Q: What surface does this nanobody cover on its target, an antibiotic biosynthesis monooxygenase from Actinomycetes?

Target: MFTVLVTLDVLPERLDEFLSGIQQNARACLRHEAGCLRFDVHRSAEDPHRFHLYEIYRDRAAFEIEHRSAPHYAAWRDVAARCVRPGAHVNAFAIPAFPEDLPEIPRPSRLRRRQVVAPCTDRARTSRHTPPTGWRSCQSRSW

Starting nanobody: QVQLQESGGGLVQAGGSLRLSCAASGNISSKDALGWYRQAPGKEREFVAAIDEGGSPYYADSVKGRFTISRDNAKNTVYLQMNSLKPEDTAVYYCASMLNDYWGQGTQVTVSS

In silico complex, binder last:
Amino acid sequence: MFTVLVTLDVLPERLDEFLSGIQQNARACLRHEAGCLRFDVHRSAEDPHRFHLYEIYRDRAAFEIEHRSAPHYAAWRDVAARCVRPGAHVNAFAIPAFPEDLPEIPRPSRLRRRQVVAPCTDRARTSRHTPPTGWRSCQSRSW
Amino acid sequence: QVQLQESGGGLVQAGGSLRLSCAASGNISSKDALGWYRQAPGKEREFVAAIDEGGSPYYADSVKGRFTISRDNAKNTVYLQMNSLKPEDTAVYYCASMLNDYWGQGTQVTVSS
């Protein structure tokens, strides 16, 4: 899994536009990106115009390629450019320190109760060998 | 401090070619995926192409077969070769870090019929 921790400072006069835009983006990520496992939007308890995003993706490519190439991401960037104070978008990147201790991550229901042909995502933790490629999870041949 | 500087835009006739360059400076790692977006007047910004640290390219459907993305890690530069250009390719083209939120200022591409 690949974690993105985001801090954003919002221009006070643009707060309502920001809230609408980030809610739409968060919902679109969870609805339309199979590789987006979590997207939580938190408002700072200390500064009402500061926001923290907690995003979890399947792997680095799910963030860098799939998320960044999505139509809703490009649209979100236009909103963020108007609403976020210049230079006040900070990303930190992380991977699980203890992958064996992670709880199952809930996702919004889309088609998860359907009779889907054995998707790759159902057994993410069944392999326990030393992966040579670090945190990547979908390269089943090298597991 | 990170800067992305696009170059190579201009005016070209339909069917023509242009090569865009994006020079990255500062703390952009050669491990970052880099990419191109474009924005036509009155439209939302859209994804064009990206290239990961291993050199694997990714393209929007509208440009597959006509555009080629490549990178030179020694020069910390990404290239977008645009062939068979169409009037609908007219836009400001932006270079971006796909990992971090760094964007260039854009370069204008205008394709006349």
């Amino acid at each position: 899994m690949f974690t993105v921790l985001v801090t954003l400072d919002v221009l006070p006069e643009r707060l309502d536009e920001f809230l609408s835009g980030i809610q739409q983006n968060a919902r679109a990520c969870l609805r339309h990106e199979a590789g987006c496992l979590r997207f939580d939007v938190h408002r700072s308890a200390e500064d009402p115009h500061r926001f923290h995003l907690y995003e979890i993706y399947r792997d680095r490519a799910a963030f860098e390629i799939e998320h960044r190439s999505a139509p809703h991401y490009a649209a979100w960037r236009d909103v963020a450019a108007r609403c976020v104070r210049p230079g006040a978008h900070v990303n930190a990147f992380a991977i699980p320190a203890f992958p064996e201790d992670l709880p199952e991550i809930p996702r919004p229901s889309r088609l998860r109760r359907r009779q889907v042909v054995a998707p790759c995502t159902d057994r993410a933790r069944t392999s326990r060998h030393t992966p040579p490629t670090g945190w990547r999870s979908c390269q089943s041949r090298s597991w | 401090q990170v800067q992305l500087q696009e170059s190579g835009g201009g005016l070209v006739q339909a069917g023509g070619s242009l090569r865009l360059s994006c020079a990255a400076s500062g703390n952009i790692s050669s491990k970052d995926a880099l990419g191109w977006y474009r924005q036509a007047p009155g439209k939302e910004r859209e994804f064009v192409a990206a290239i990961d640290e291993g050199g694997s390219p990714y393209y929007a459907d509208s440009v597959k077969g006509r555009f080629t993305i490549s990178r030179d890690n020694a020069k910390n530069t990404v290239y977008l070769q645009m062939n068979s250009l169409k009037p609908e390719d007219t836009a400001v083209y932006y270079c971006a870090s796909m990992l971090n939120d760094y964007w260039g200022q854009g370069t204008q591409v205008t394709v006349s019929s």

A: It covers a helical stretch, including the target's Arg60, Glu64, Ile65, Arg68 and Arg77, and strand residues such as Phe2 and Phe93. Numbering runs sequentially along each chain, without an antibody scheme. All structures and binding effects here are computed predictions, not experimental measurements.

Q: The binder's Lys31, in CDR1, makes a backbone hydrogen bond with the target's Arg60. Does K31D do anything to binding at all?

A: Yes, it strengthens predicted binding and becomes the current lead. Asp31 keeps that bond, and a negative charge probably suits the arginine better. Elsewhere, the binder's Tyr37, Gln39 and Leu99 gain contacts with the target's Tyr73, Asp78 and Asn91, respectively.

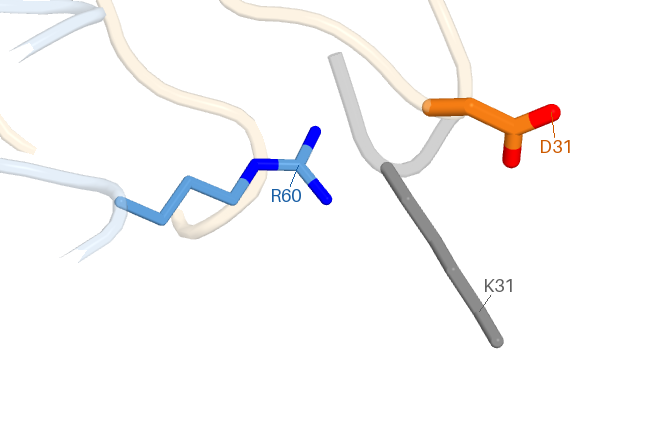
K31D beside the target's Arg60, with the old side chain gray, the new one orange and target residues blue. In every panel, a dashed line is a polar contact in that particular model; the text follows the consensus of the predictions, so the two can differ.

Q: The binder's Ala50, in CDR2, has no steady target contact. Does A50I cost us anything?

A: Yes, predicted binding falls sharply, and no reliable pose emerges. The branched side chain may crowd its neighbours, though the contacts don't establish that.

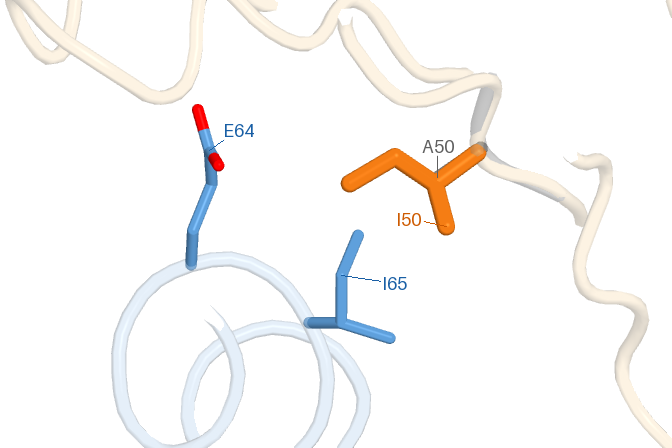
A50I overlaid on the lead's pose, near the target's Glu64 and Ile65.

Q: One trial combines L34M, Y58H, L99M and N100Q. The binder's Leu34 has no steady contact, and Tyr58 rests on the target's Ile65. In CDR3, Leu99 packs against Phe63 and Phe93, with backbone bonds to Arg68 and Asn91, while Asn100 touches Phe93 and has a backbone bond to Arg68. Would this variant outcompete the current lead?

A: Plausibly, yes. It is predicted to bind better, and all four replacements carry forward. Met34 stays out of contact and His58 keeps Ile65. Met99 adds the target's Phe2, Arg60 and Glu64, while Gln100 trades the Arg68 bond for one to Asn91's backbone. Flexible methionine may fill the site better, but no replacement can take sole credit.

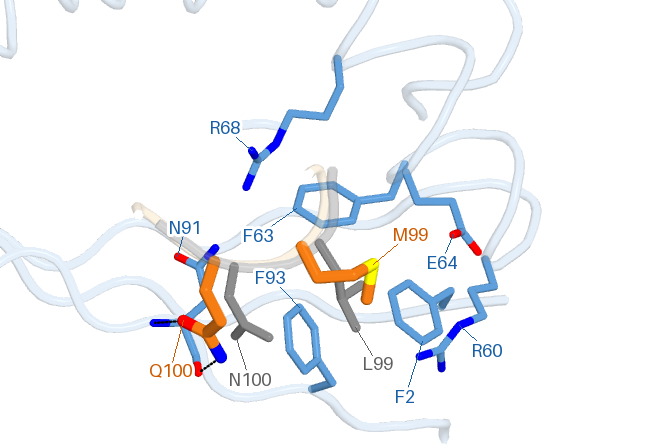
L99M and N100Q among the target's Phe2, Phe63, Arg68, Asn91 and Phe93.

Q: The binder's Asp52, in CDR2, lies against the target's Ile65. With D52N, is binding stronger or weaker?

A: Much weaker in the prediction, with no dependable pose. The charge may matter, but contact with a hydrophobic isoleucine doesn't explain why.

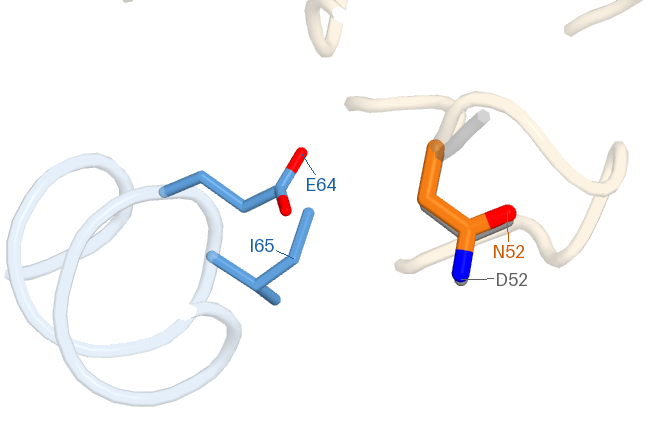
D52N overlaid on the lead's pose, near the target's Glu64 and Ile65.

Q: The binder's Gln100 bonds to the backbone of the target's Asn91 and packs against Phe93. What verdict would you give the reversion Q100N?

A: Neutral; predicted binding is about flat, so Gln100 stays. Asn100 keeps Phe93 and returns to the backbone bond with Arg68. Either amide seems to serve, suggesting that the earlier gain came from the other replacements in that group.

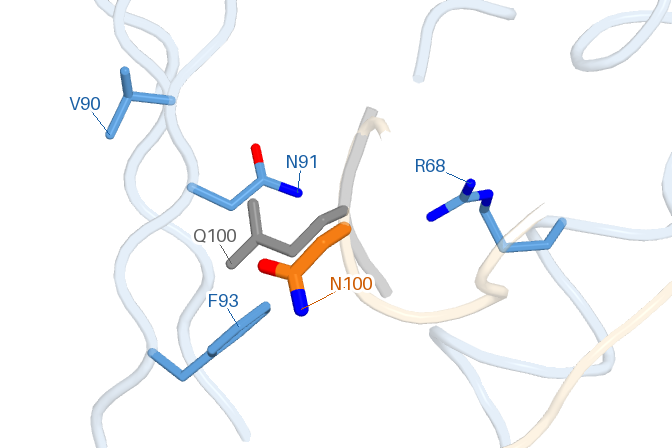
Q100N beside the target's Arg68, Asn91 and Phe93.

Q: Now take A33T, S97G, Q100K and D101N together. The binder's Ala33 touches the target's Glu64, Ser97 has a backbone bond to Arg68, and Gln100 meets Asn91 and Phe93. Asp101 forms a salt bridge with Arg77 and touches His89. Does this set change binding?

A: Yes, it greatly weakens predicted binding, leaving the pose uncertain. Removing an acid and adding a lysine may suit this arginine-rich surface poorly, but the four effects can't be separated.

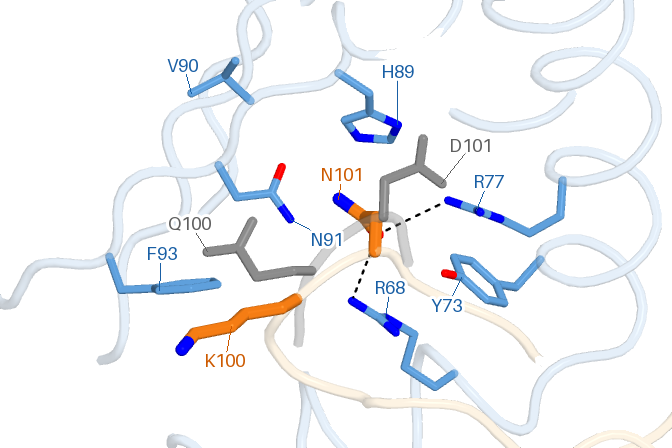
D101N and Q100K near the target's Arg68, Arg77, His89, Asn91 and Phe93.

Q: The binder's Met98, in CDR3, packs against the target's Glu64 and Arg68, with a backbone bond to the latter. Does M98R cost us anything?

A: Yes, a great deal of predicted binding, and the model finds no convincing pose. Methionine probably lies along the nonpolar stems of those side chains, where a charge would be hard to accommodate.

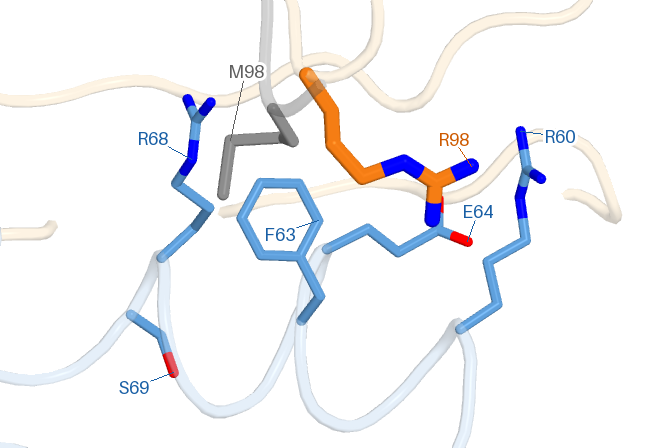
M98R overlaid on the lead's pose, near the target's Glu64 and Arg68.

Q: The binder's Ala33, in CDR1, sits against the target's Glu64. Would A33N outcompete the current lead?

A: No, it is predicted to lose heavily, with no trustworthy pose. The space beside Glu64 may be too tight for asparagine.

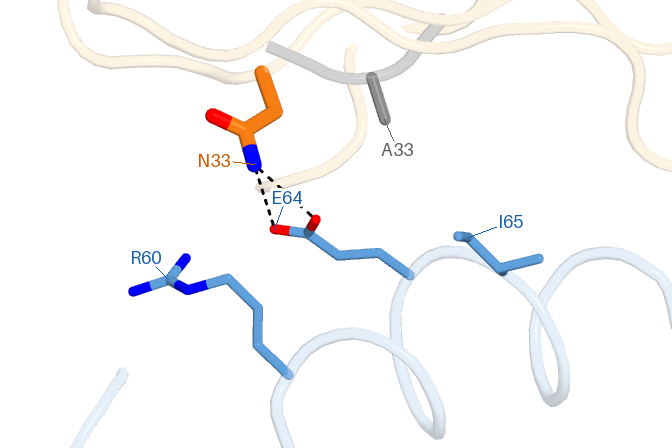
A33N near the target's Arg60, Glu64 and Ile65.

Q: M98K puts lysine where the binder's methionine meets the target's Glu64 and Arg68. Stronger or weaker?

A: Far weaker, the model says, and the pose is unresolved. Lysine could in principle pair with Glu64, but its charge would also sit near Arg68.

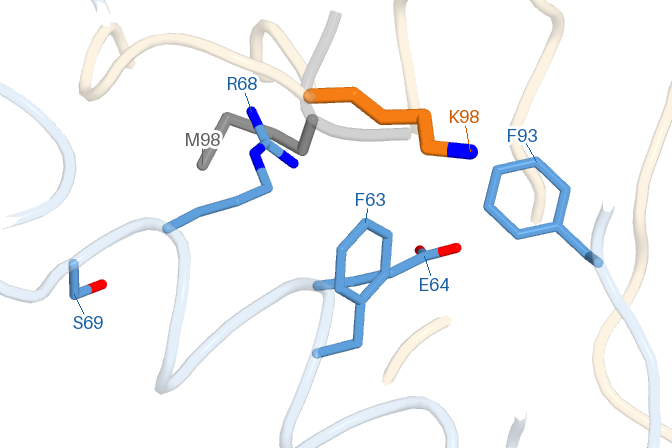
M98K near the target's Phe63, Glu64 and Arg68.

Q: What is the verdict on Q100L, replacing the binder's amide that contacts the target's Asn91 and Phe93?

A: Unfavourable; predicted binding drops steeply. Leu100 keeps Phe93 and has a backbone bond to Arg68, but loses the Asn91 bond. The binder's Ala33 gains a backbone bond to Glu64, while Tyr37 leaves Tyr73. Asparagine makes the same direct contacts as leucine without the penalty, so polarity may matter here.

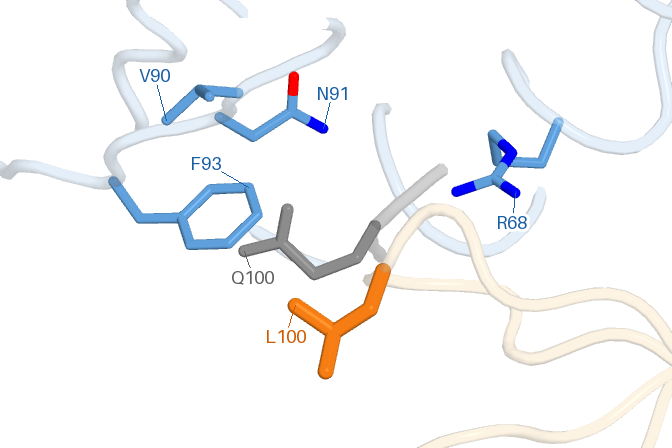
Q100L beside the target's Arg68, Asn91 and Phe93.

Q: M98E places an acid where the binder's Met98 touches the target's Glu64 and Arg68. Does that do anything to binding?

A: Yes, predicted binding is much weaker, without a credible pose. Both signs of charge fare badly here, which suggests a need for uncharged packing.

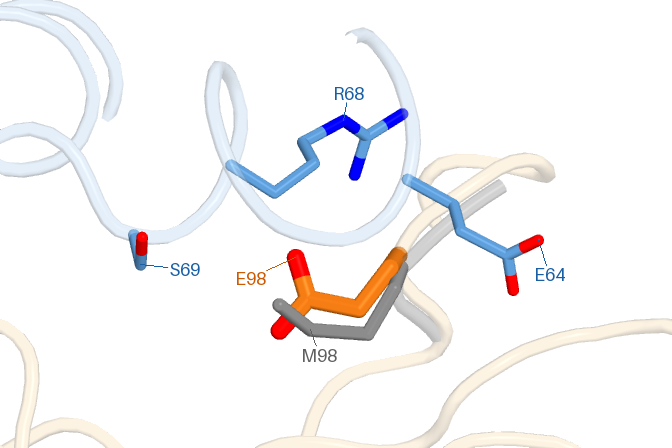
M98E overlaid on the lead's pose, near the target's Glu64, Arg68 and Ser69.

Q: Q100S shortens the binder's side chain that reaches the target's Asn91 and Phe93. Is there a cost?

A: Yes, predicted binding declines, though less than with leucine. Ser100 has a backbone bond to Arg68 but reaches neither Asn91 nor Phe93. The binder's Tyr37 also loses Tyr73, and Met99 its bond to Arg68. Serine is polar, but probably too short.

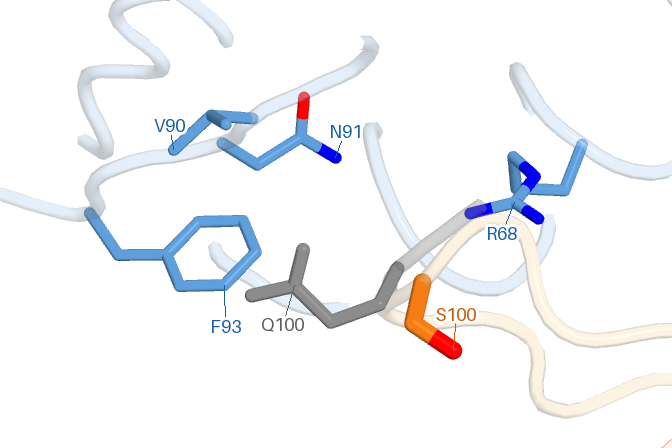
Q100S near the target's Arg68, Asn91 and Phe93.

Q: Consider S97A, M98I, M99V and D101P together. The binder's Ser97, Met98 and Met99 all have backbone bonds to the target's Arg68. The methionines cover Glu64 and, through Met99, the phenylalanines, while Asp101 meets Arg77 and His89. Would this variant outcompete the current lead?

A: No, it is expected to lose badly, and no pose is reliable. Shorter, branched side chains and a proline might distort CDR3, but this trial can't single out a cause.

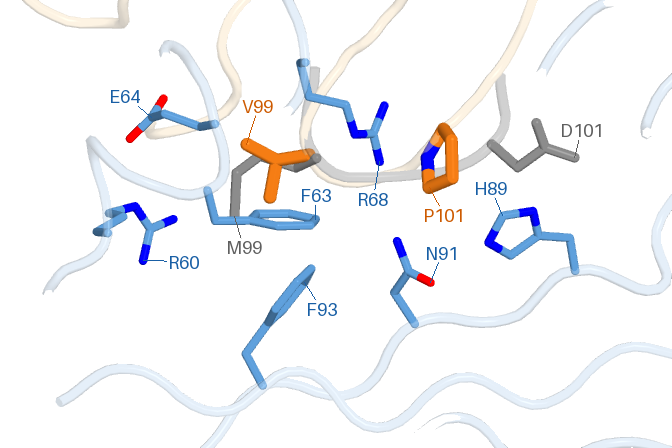
M99V and D101P overlaid on the lead's pose, near the target's Phe63, Arg68, His89 and Phe93.

Q: And D101P alone, replacing the binder's aspartate beside the target's Arg77 and His89: stronger or weaker?

A: Much weaker, by prediction. Pro101 still touches His89, but the salt bridge is gone. That loss probably matters, and proline's rigid backbone may add to it.

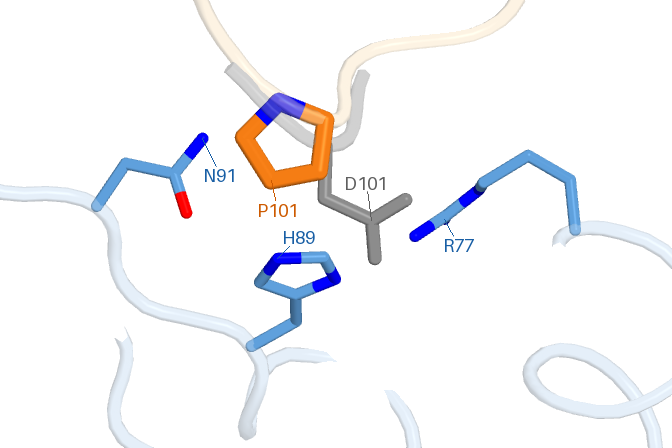
D101P near the target's Arg77, His89 and Asn91.

Q: Another trial joins A33S, D52N, S97N and D101F. The binder's original residues contact the target's Glu64, Ile65, Arg68, and Arg77 with His89, respectively. Your verdict?

A: Unfavourable; predicted binding goes down. Ser33 adds a hydrogen bond to Glu64, Asn52 only grazes Glu64, and Asn97 keeps the Arg68 backbone bond. Phe101 gives up the salt bridge but packs against Tyr73, Arg77, Ala80 and His89. The binder's Asp31, Tyr37 and Gln100 also gain contacts, so a broader interface need not be better. The loss is milder than with D52N alone, suggesting that the other replacements partly compensate.

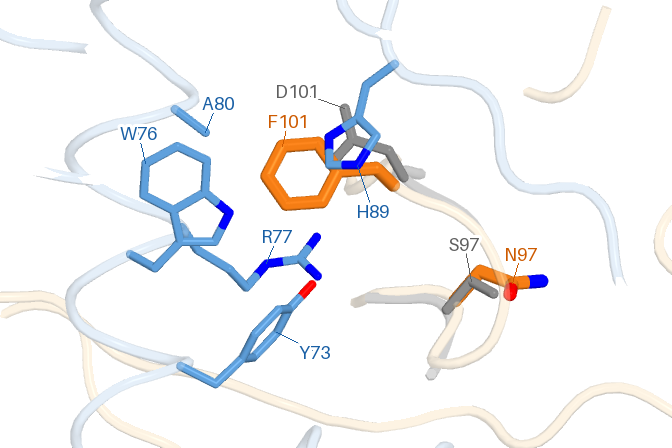
D101F and S97N, with the target's Tyr73, Trp76, Arg77, Ala80 and His89.

Q: The binder's Ser97 has a backbone bond to the target's Arg68. Does S97N alone do anything to binding?

A: Yes, it strengthens predicted binding and becomes the current lead. Asn97 keeps the same bond. The binder's Asp31 and Ala33 regain backbone bonds to Arg60 and Glu64, although Asp32 comes close to Glu64's like charge. The benefit may be indirect, through the positioning of CDR1.

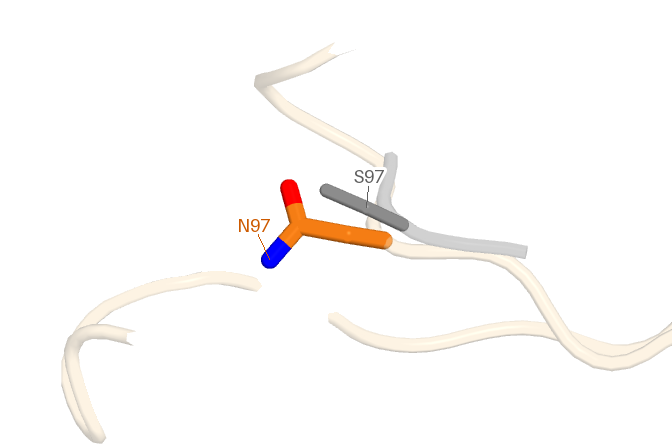
S97N, with no target residue close enough to be drawn.

Q: Which design is best overall?

A: That one, carrying K31D, L34M, Y58H, S97N, L99M and N100Q. It is predicted to bind far better than the start, with a confidently modelled interface.

Final nanobody: QVQLQESGGGLVQAGGSLRLSCAASGNISSDDAMGWYRQAPGKEREFVAAIDEGGSPHYADSVKGRFTISRDNAKNTVYLQMNSLKPEDTAVYYCANMMQDYWGQGTQVTVSS

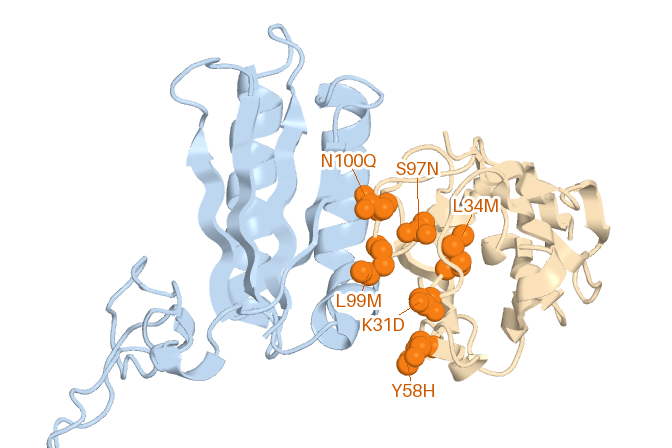
The final complex, with the target pale blue, the binder pale orange and side chains changed from the start as orange spheres.

Q: So what does this target want from a binder?

A: The predictions favor a CDR3 that makes backbone bonds to the target's Arg68 and Asn91. Within that loop they favor asparagine at 97, uncharged methionine at 98, an amide at 100, and aspartate at 101 to pair with Arg77. Met99 covers the target's Phe2, Phe63 and Phe93, though its benefit is never isolated.

In the binder's other loops, they favor acids at 31 and 32 near the target's Arg60, small residues at 33 and 50, and aspartate at 52. The binder's His58 covers Ile65, and its framework extends the interface, with Tyr37 against Tyr73, Phe47 against Ser69, and Gln39 and Arg45 meeting Asp78.

The replacements predicted to be worth avoiding are either charge at 98, leucine or serine at 100, proline at 101, isoleucine at 50, and asparagine at 33 or 52.